# A helical minibinder against a Methanobrevibacter DUF3368 protein

The surface that the binder covered on this DUF3368 domain-containing protein from Methanobrevibacter was built from three helical stretches and their adjoining loops. It offered aromatic side chains, charged neighbours and exposed backbone to a 65-residue minibinder.

Target sequence: MSDDVFYDTDCLSCFVSIGDVLILKELFKKIFIPYEVYREFSRVYILKERIDEMVSEGFLEVVDFDIESKTYDFFTELRNGKLTGRMIGNGEAAAIALAVENNGILASNNTKDVIEAVNIYGITRIRTGDILVKAFNLGIITRKEGDEIWRKMLNQKRFLTEKSFSKYLKKHPDNKF

Starting binder: SEEEMLKELKKAIPIFQEMVKNGGKISPEKKQKLRDFQKKVKENGLDDLPQYSSLVLAISIQLSK

Here is the predicted structure of the unmutated complex.
């Protein structure tokens, strides 16, 4: 299994919106987004600026499909709802397709849109909370630091399933990756 | 039959999941089982149906590496 992590917009934006990606740099040498996700970030100037800086540093790679590839066909089938019976977002579908192609990890907070693909194709899926749990278990952050990061994400209107990192950690204490 | 092909689909899924987990590396015997599944899907005219099409594509992606 590859260590490469392919992010959808909602997961990566949790870190980008608070202007602090140091945890990601401590955990990963490189991270990946589909071009579809890059386009979503490009709609907001400050987020685009932060994403472009990560690209220029060599930390974030933007991956585009070859439109003649089987992976592109797979992406279009996922987006159009051939697996789930309903359409899903371009970013989610693209991240799933790249994770499958590269035997990588899917980073996505959108359980409803990704869970069927995760279960059928057997890819590892992590959420924002799982990234913070790993940082905590490795000693990169304390529980208090995790709670502060979590609060900053909520203040940026990020959707998180728990009120605090401490509560998430209690429910999900083990590393997912 | 469709019932028979559904059984074949359920057999193929865990083999595919093992391949993904192992970075595309599974035994030649298991790779052949996945190719046999793709062939059965095509022979039964099911390669355009949703529950088969996406897995057939995903298998092809993995085996082309």
């Amino acid at each position: 299994m590859s260590d490469d992590v392919f992010y959808d917009t909602d997961c990566l934006s949790c870190f980008v919106s608070i202007g602090d990606v140091l945890i990601l740099k401590e955990l990963f040498k490189k991270i990946f987004i589909p071009y579809e996700v890059y386009r979503e970030f490009s709609r907001v100037y400050i987020l685009k600026e932060r994403i472009d800086e990560m690209v220029s540093e060599g930390f974030l790679e933007v991956v585009d499909f070859d439109i003649e590839s089987k992976t592109y066909d797979f992406f279009t089938e996922l987006r159009n709802g051939k697996l789930t019976g309903r359409m899903i977002g371009n970013g989610e579908a693209a991240a799933i397709a790249l994770a499958v192609e590269n035997n990588g990890i899917l980073a996505s907070n959108n359980t409803k849109d990704v869970i069927e693909a995760v279960n059928i194709y057997g890819i590892t899926r992590i959420r924002t909370g799982d990234i913070l749990v790993k940082a905590f278990n490795l000693g990169i952050i304390t529980r208090k630091e995790g709670d502060e990061i979590w609060r900053k994400m909520l203040n940026q209107k990020r959707f998180l399933t728990e009120k605090s990192f401490s509560k998430y950690l209690k429910k999900h204490p083990d590393n997912k990756f | 039959s469709e019932e028979e092909m559904l059984k074949e689909l359920k057999k193929a899924i865990p083999i595919f999941q093992e391949m993904v987990k192992n970075g595309g590396k599974i035994s030649p015997e298991k790779k052949q089982k996945l190719r046999d599944f793709q062939k059965k899907v095509k022979e039964n005219g099911l390669d355009d149906l949703p529950q088969y099409s996406s897995l057939v594509l995903a298998i092809s992606i993995q085996l082309s590496k």

Binder helix 3 lay along the target's Lys70 to Glu77 and reached across to Val100, Glu101 and Asn103, while helix 1 met the target's Asn119 to Ile123. All structures and binding outcomes here were computed, and none was measured. Each mutant was made from, and compared with, the parent sequence, meaning the best design at that point. Changes always refer to binder residues.

## Helices 1 and 3 around the target's aromatic rings

The first change was Ser54Thr in helix 3, where serine touched the target's Phe74 and hydrogen-bonded to Glu77. From what the model said, it likely enhanced binding, and it entered the parent sequence. Threonine traded those contacts for packing against the target's Lys82 and Leu83 and a hydrogen bond to Tyr121. Elsewhere, binder Ile13 reached the target's Ile120, and binder Lys21 lost its backbone bond to Met1. The extra methyl probably added packing while preserving a useful hydroxyl.

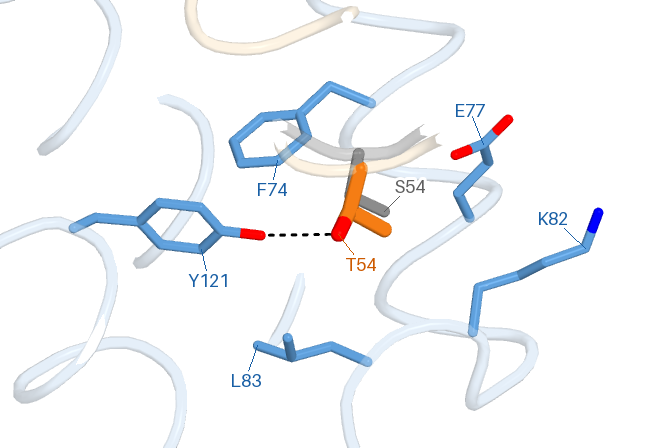
Ser54Thr near the target's Phe74, Glu77, Lys82, Leu83 and Tyr121, with the old side chain gray, the new one orange and target residues blue. In every panel, a dashed line is a polar contact in that particular model; the text goes by what most predictions agree on, which may be fewer bonds.

Val20Asn altered a helix 1 residue that only grazed the target's Met1, Asn103 and Tyr121 to Ile123. For predicted binding, it was strongly detrimental. No reliable complex emerged. An amide may have been hard to accommodate in this parent, though valine's faint contacts explained little.

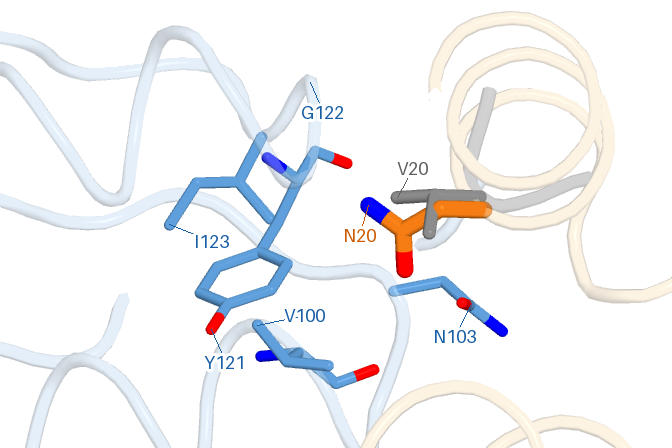
Val20Asn superposed on the parent's pose, with the target's Val100, Asn103 and Tyr121 to Ile123.

Tyr52Phe removed a hydroxyl from a helix 3 residue with no consistent target contact. The computed verdict was much worse binding. The model could not place this mutant with confidence, and the contacts offered no explanation.

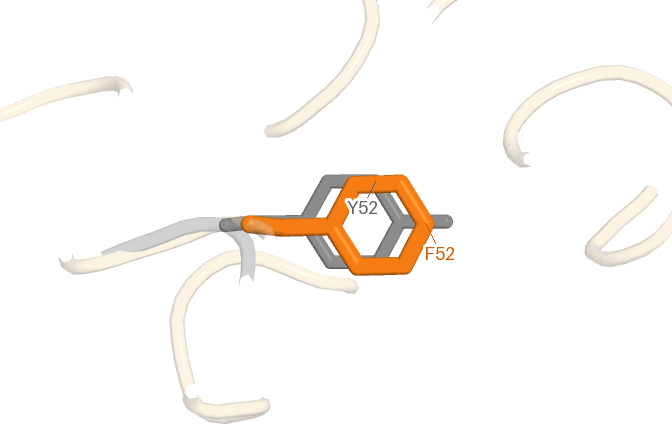
Tyr52Phe, with no target residue close enough to draw.

Thr54Gln replaced the threonine that lay against the target's Lys82 and Leu83 and bonded to Tyr121. It amounted to a large predicted setback. The docking became uncertain, suggesting that a short hydroxyl-bearing side chain fitted here better than a long amide.

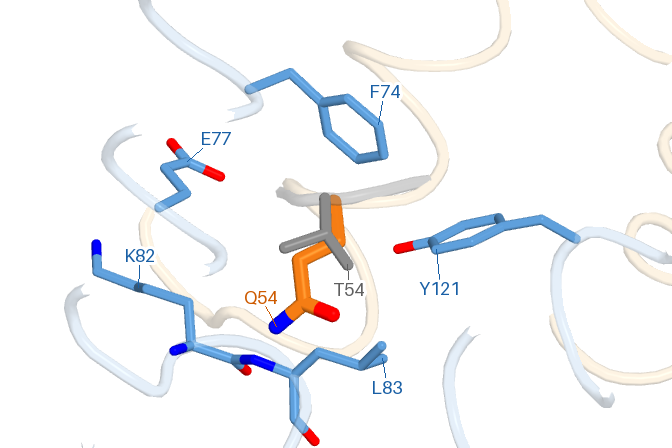
Thr54Gln superposed on the parent's pose, with the target's Phe74, Glu77, Lys82, Leu83 and Tyr121.

Ser53His and Ile61Gln came together in helix 3. Ser53 had hydrogen-bonded to the target's Glu77, and Ile61 had nestled among Lys70, Thr71, Phe74 and Glu101. According to the model, the pair likely diminished binding greatly. No dependable pose remained. Either disturbing the serine's bond or putting an amide into a hydrophobic contact could have been responsible.

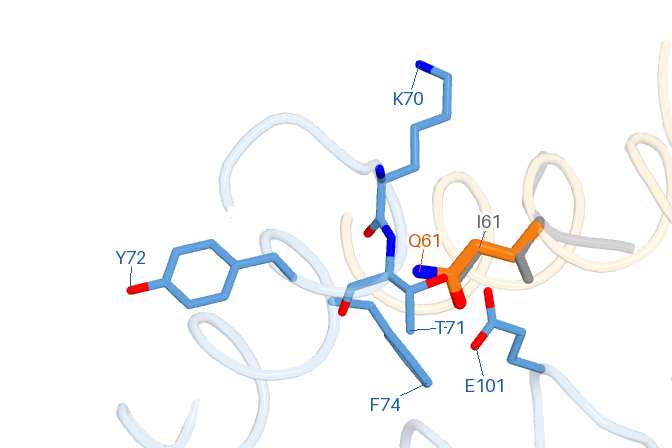
Ile61Gln superposed on the parent's pose, with the target's Lys70, Thr71, Tyr72, Phe74 and Glu101.

Phe16Glu replaced the helix 1 ring that rested against the target's Tyr121. For binding, it was predicted to be severely detrimental. The binder took a different pose, in which the glutamate had no steady partner. A carboxylate was presumably a poor substitute for aromatic packing.

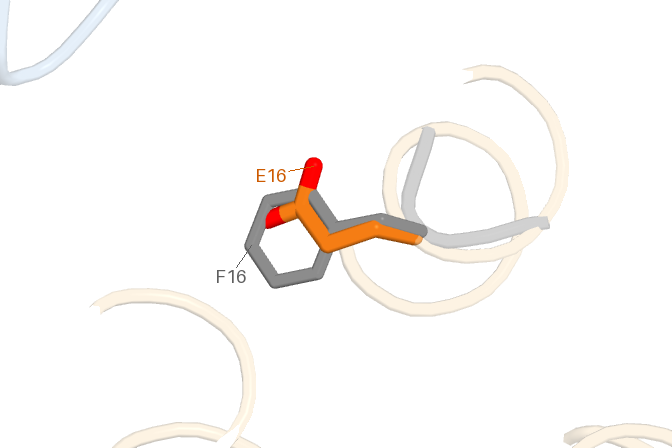
Phe16Glu with the old binder superposed on the new pose and no target residue close enough to draw.

## The binder's C-terminus, helix 2 and the following loop

Ser60His and Lys65Asp were combined next. Ser60 had touched the target's Lys70, and the terminal Lys65 had hydrogen-bonded to the backbone of Glu101. The modelled verdict was worsened binding. Neither new residue held a contact, and the pose shifted. Helix 1 gained packing against the target's Ile120 and Tyr121, but the bonds from binder Gly23 to Asn103 and binder Ser53 to Glu77 disappeared. The two changes could not be judged separately.

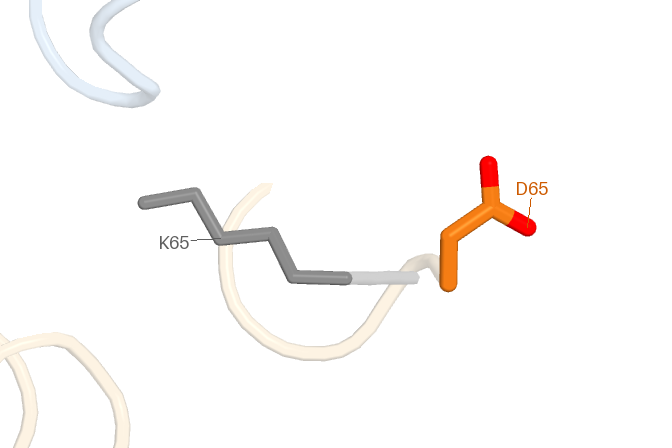
Lys65Asp with the old binder superposed on the new pose and no target residue close enough to draw.

Lys65Glu changed only that terminal lysine, with its bond to the target's Glu101 backbone. In summary, it was a predicted setback. The glutamate found no partner and the pose shifted similarly, costing the bonds from binder Gln17 to Asn119 and binder Gly23 to Asn103. Lysine's ammonium group can donate a hydrogen bond to a carbonyl, whereas a carboxylate cannot, which probably mattered.

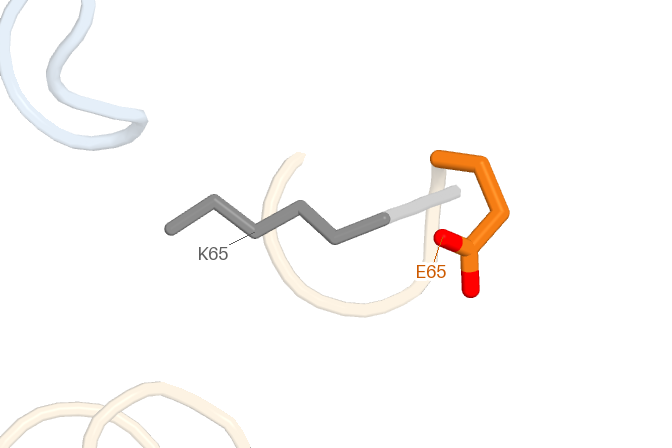
Lys65Glu with the old binder superposed on the new pose and no target residue close enough to draw.

Asn44Lys in helix 2 and Leu49Ala in the following loop changed residues that had no steady contact with the target. From the model's output, the pair likely enhanced binding, and both joined the parent sequence. Neither new residue engaged the target. An effect on the binder's own conformation or charge was possible, but the contacts did not account for the gain or assign it to either change.

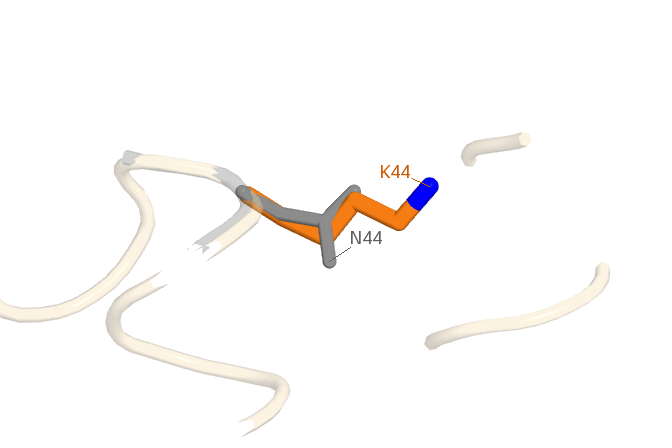
Asn44Lys, with no target residue close enough to draw.

Lys65Arg kept the positive charge on the residue bonded to the target's Glu101 backbone. For computed binding, it was highly detrimental. The model found no convincing arrangement. Charge alone was apparently insufficient, and the broad guanidinium group may have fitted poorly.

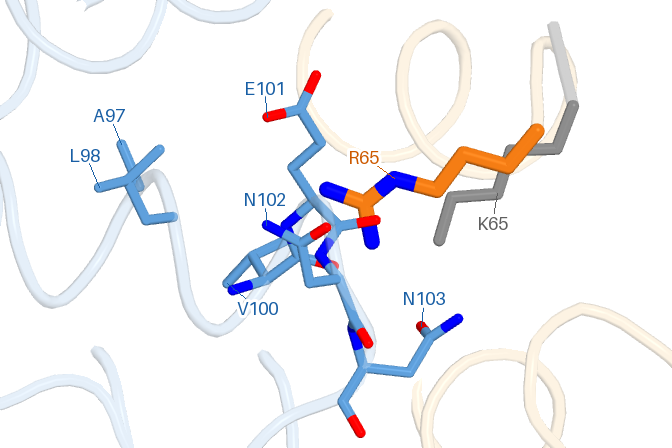
Lys65Arg superposed on the parent's pose, with the target's Ala97, Leu98 and Val100 to Asn103.

Lys65Gln offered a neutral hydrogen-bond donor in place of the same lysine at the target's Glu101. The predicted verdict was far weaker binding. The placement was again unreliable. Taken together, the substitutions suggested a need for lysine's particular combination of reach, slimness and charge.

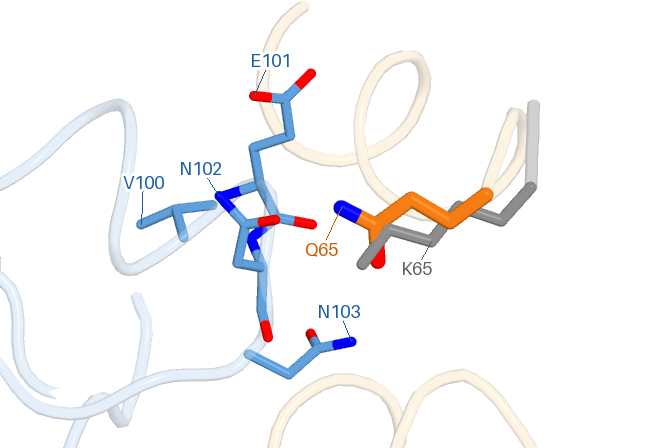
Lys65Gln superposed on the parent's pose, with the target's Val100 to Asn103.

## The target's Val100 to Asn103 and Asn119 to Gly122 segments

Gln17Asn shortened a helix 1 side chain that hydrogen-bonded to the target's backbone at Asn119 and Ile120 and lay against Ile120 and Gly122. The prediction added up to a major setback. No trustworthy complex formed. With one methylene fewer, the amide probably could not reach its backbone partners.

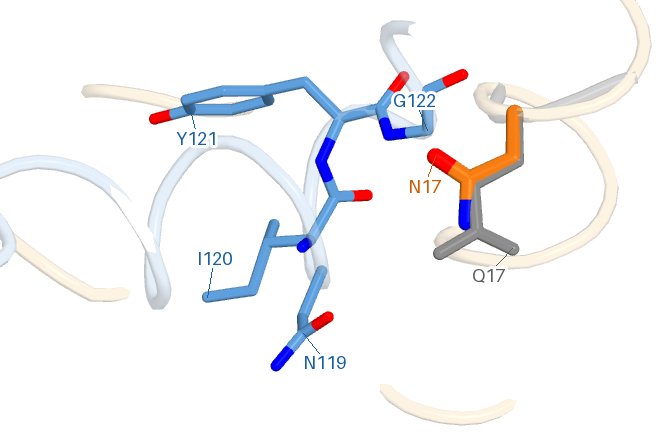
Gln17Asn superposed on the parent's pose, with the target's Asn119 to Gly122.

Gln62Phe replaced a helix 3 amide that bonded to the target's Asn103 and the backbone of Val100. The model indicated that it likely diminished binding. The ring settled against the target's Val100 and Glu101, and helix 1 gained some contacts, but the bonds from binder Gly23 to Asn103 and binder Lys65 to Glu101 were lost. New packing apparently did not repay the disruption of this polar network.

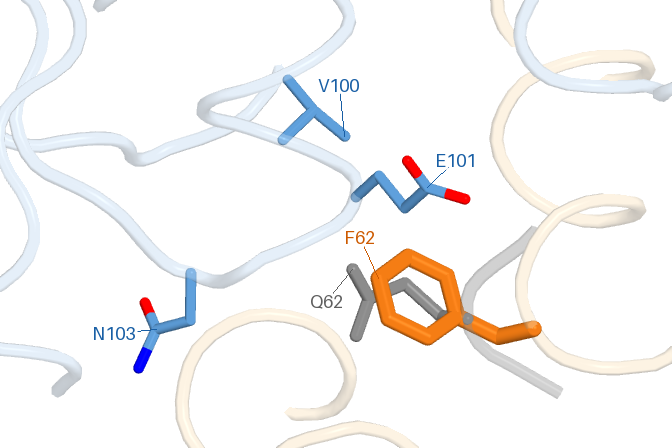
Gln62Phe beside the target's Val100, Glu101 and Asn103.

Ile13His and Lys21Arg both fell in helix 1, where Ile13 touched the target's Ile120 and Lys21 only brushed Met1 and Gly122. For expected binding, the pair was strongly detrimental. Histidine still touched Ile120 and arginine made a backbone-to-backbone bond with Met1, while binder Gln17 lost its packing against Ile120. A poorer fit around Ile120 was plausible, but these modest differences hardly explained so large a drop, and neither change was tested alone.

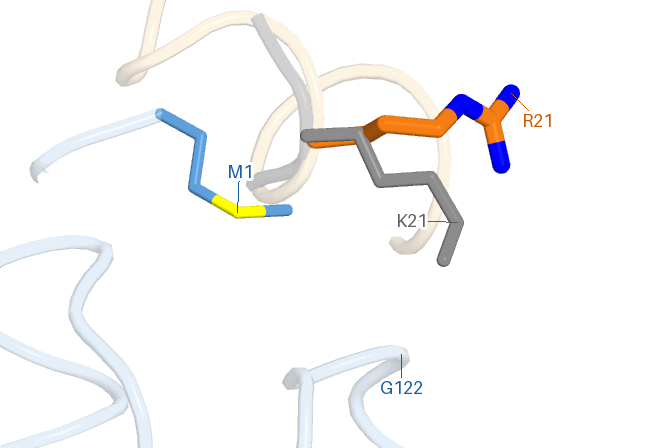
Lys21Arg beside the target's Met1 and Gly122.

Ala58Ser added a hydroxyl to the helix 3 residue tucked against the target's Phe74 and Tyr121. The modelled verdict was much poorer binding. The binder could no longer be placed reliably. Burying a hydroxyl between these rings probably cost solvation without supplying a partner.

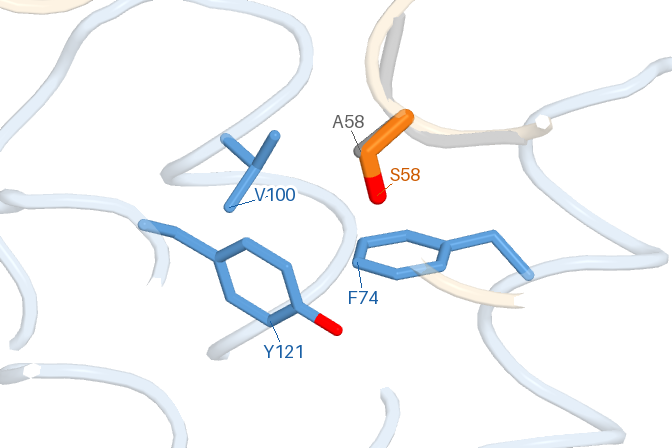
Ala58Ser superposed on the parent's pose, with the target's Phe74, Val100 and Tyr121.

## The loop before helix 3 and the end of helix 1

Gln51Ile changed a loop residue that had only glancing contact with the target's Lys82, Leu83 and Ile120. In sum, it was a predicted improvement, and it was carried into the parent sequence. Residue 51 now formed a backbone-to-backbone hydrogen bond with the target's Lys82. Since the side chain did not make that bond, the branched isoleucine may have helped by restraining the loop in a suitable conformation.

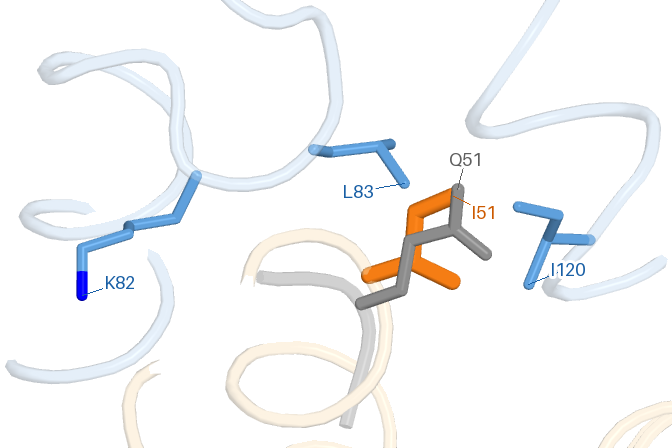
Gln51Ile beside the target's Lys82, Leu83 and Ile120.

Val20Asn returned alongside Gln38Met. Val20 skimmed the target's Asn103 and Tyr121 to Ile123, while Gln38 in helix 2 had no lasting target contact. By the model's account, the pair likely diminished binding sharply. The pose was uncertain, as with Val20Asn alone, although the methionine's own effect remained unknown.

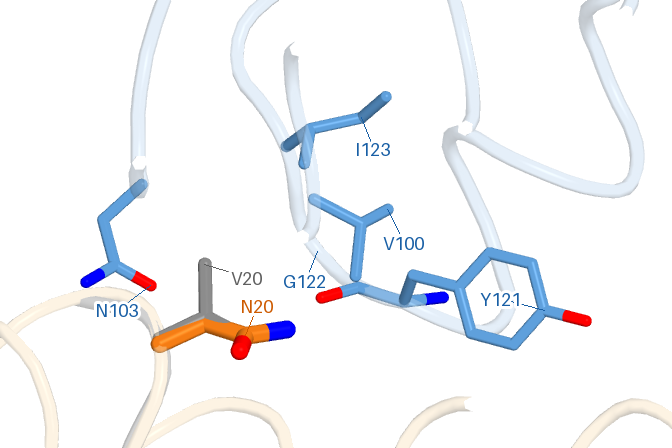
Val20Asn superposed on the parent's pose, with the target's Val100, Asn103 and Tyr121 to Ile123.

Val20Asn was also paired with Tyr52Phe, replacing the same lightly engaged valine and a tyrosine without steady target contact. For predicted binding, the combination was about neutral, and the parent sequence was retained. Asn20 hydrogen-bonded to the target's Asn103 and the backbone of Tyr121 and Gly122, while Phe52 made no steady contact. Binder Lys21 gained packing against Gly122, and binder Gly23 lost its bond to Asn103. Asparagine thus seemed tolerable when its amide found partners. The contacts did not explain why two changes that had each fared so badly were accepted together, and the parent had also changed since they were tested singly.

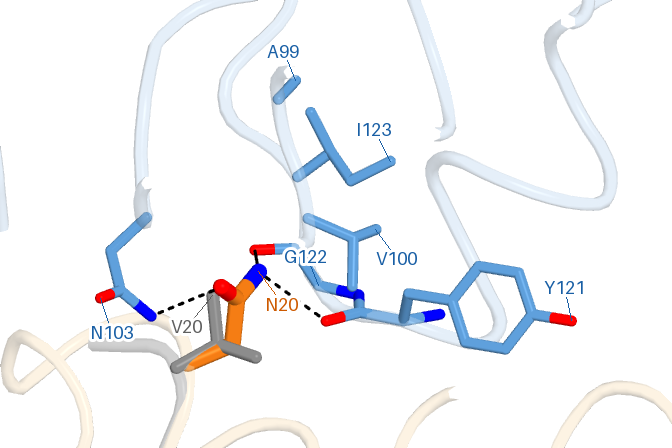
Val20Asn beside the target's Ala99, Val100, Asn103 and Tyr121 to Ile123.

## The whole interface

The best design carried Asn44Lys, Leu49Ala, Gln51Ile and Ser54Thr. It was predicted to bind far better than the starting binder, with a confidently modelled interface.

Final binder: SEEEMLKELKKAIPIFQEMVKNGGKISPEKKQKLRDFQKKVKEKGLDDAPIYSTLVLAISIQLSK

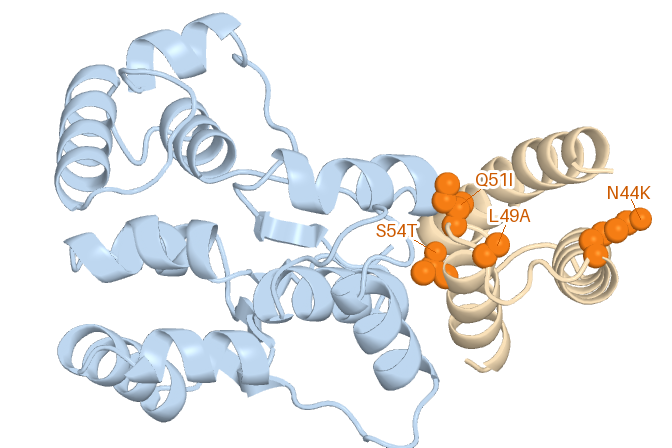
The final complex, with the target pale blue, the binder pale orange and side chains that differ from the start as orange spheres.

The predictions favored nonpolar packing around the target's Phe74 and Tyr121, with an aromatic ring at binder position 16 and alanine at 58. Binder Leu55, Leu57 and Ile61 completed that patch, though none was tested alone. Position 54 did best as threonine, which in the final complex touched the target's Phe74 and Lys82 and bonded to Tyr121.

Around this centre, the predictions favored donors of the right length for the target's backbone: glutamine at 17 for Asn119 and Ile120, glutamine at 62 for Val100, and lysine at 65 for Glu101. Isoleucine was preferred at 51, where the binder's loop bonded to the target's Lys82. The predictions argued against polar replacements at 16 and 58, a long amide at 54, a shorter one at 17, a ring at 62 and even conservative substitution of Lys65. Changes at 20 and 52 depended on context and gave no predicted gain.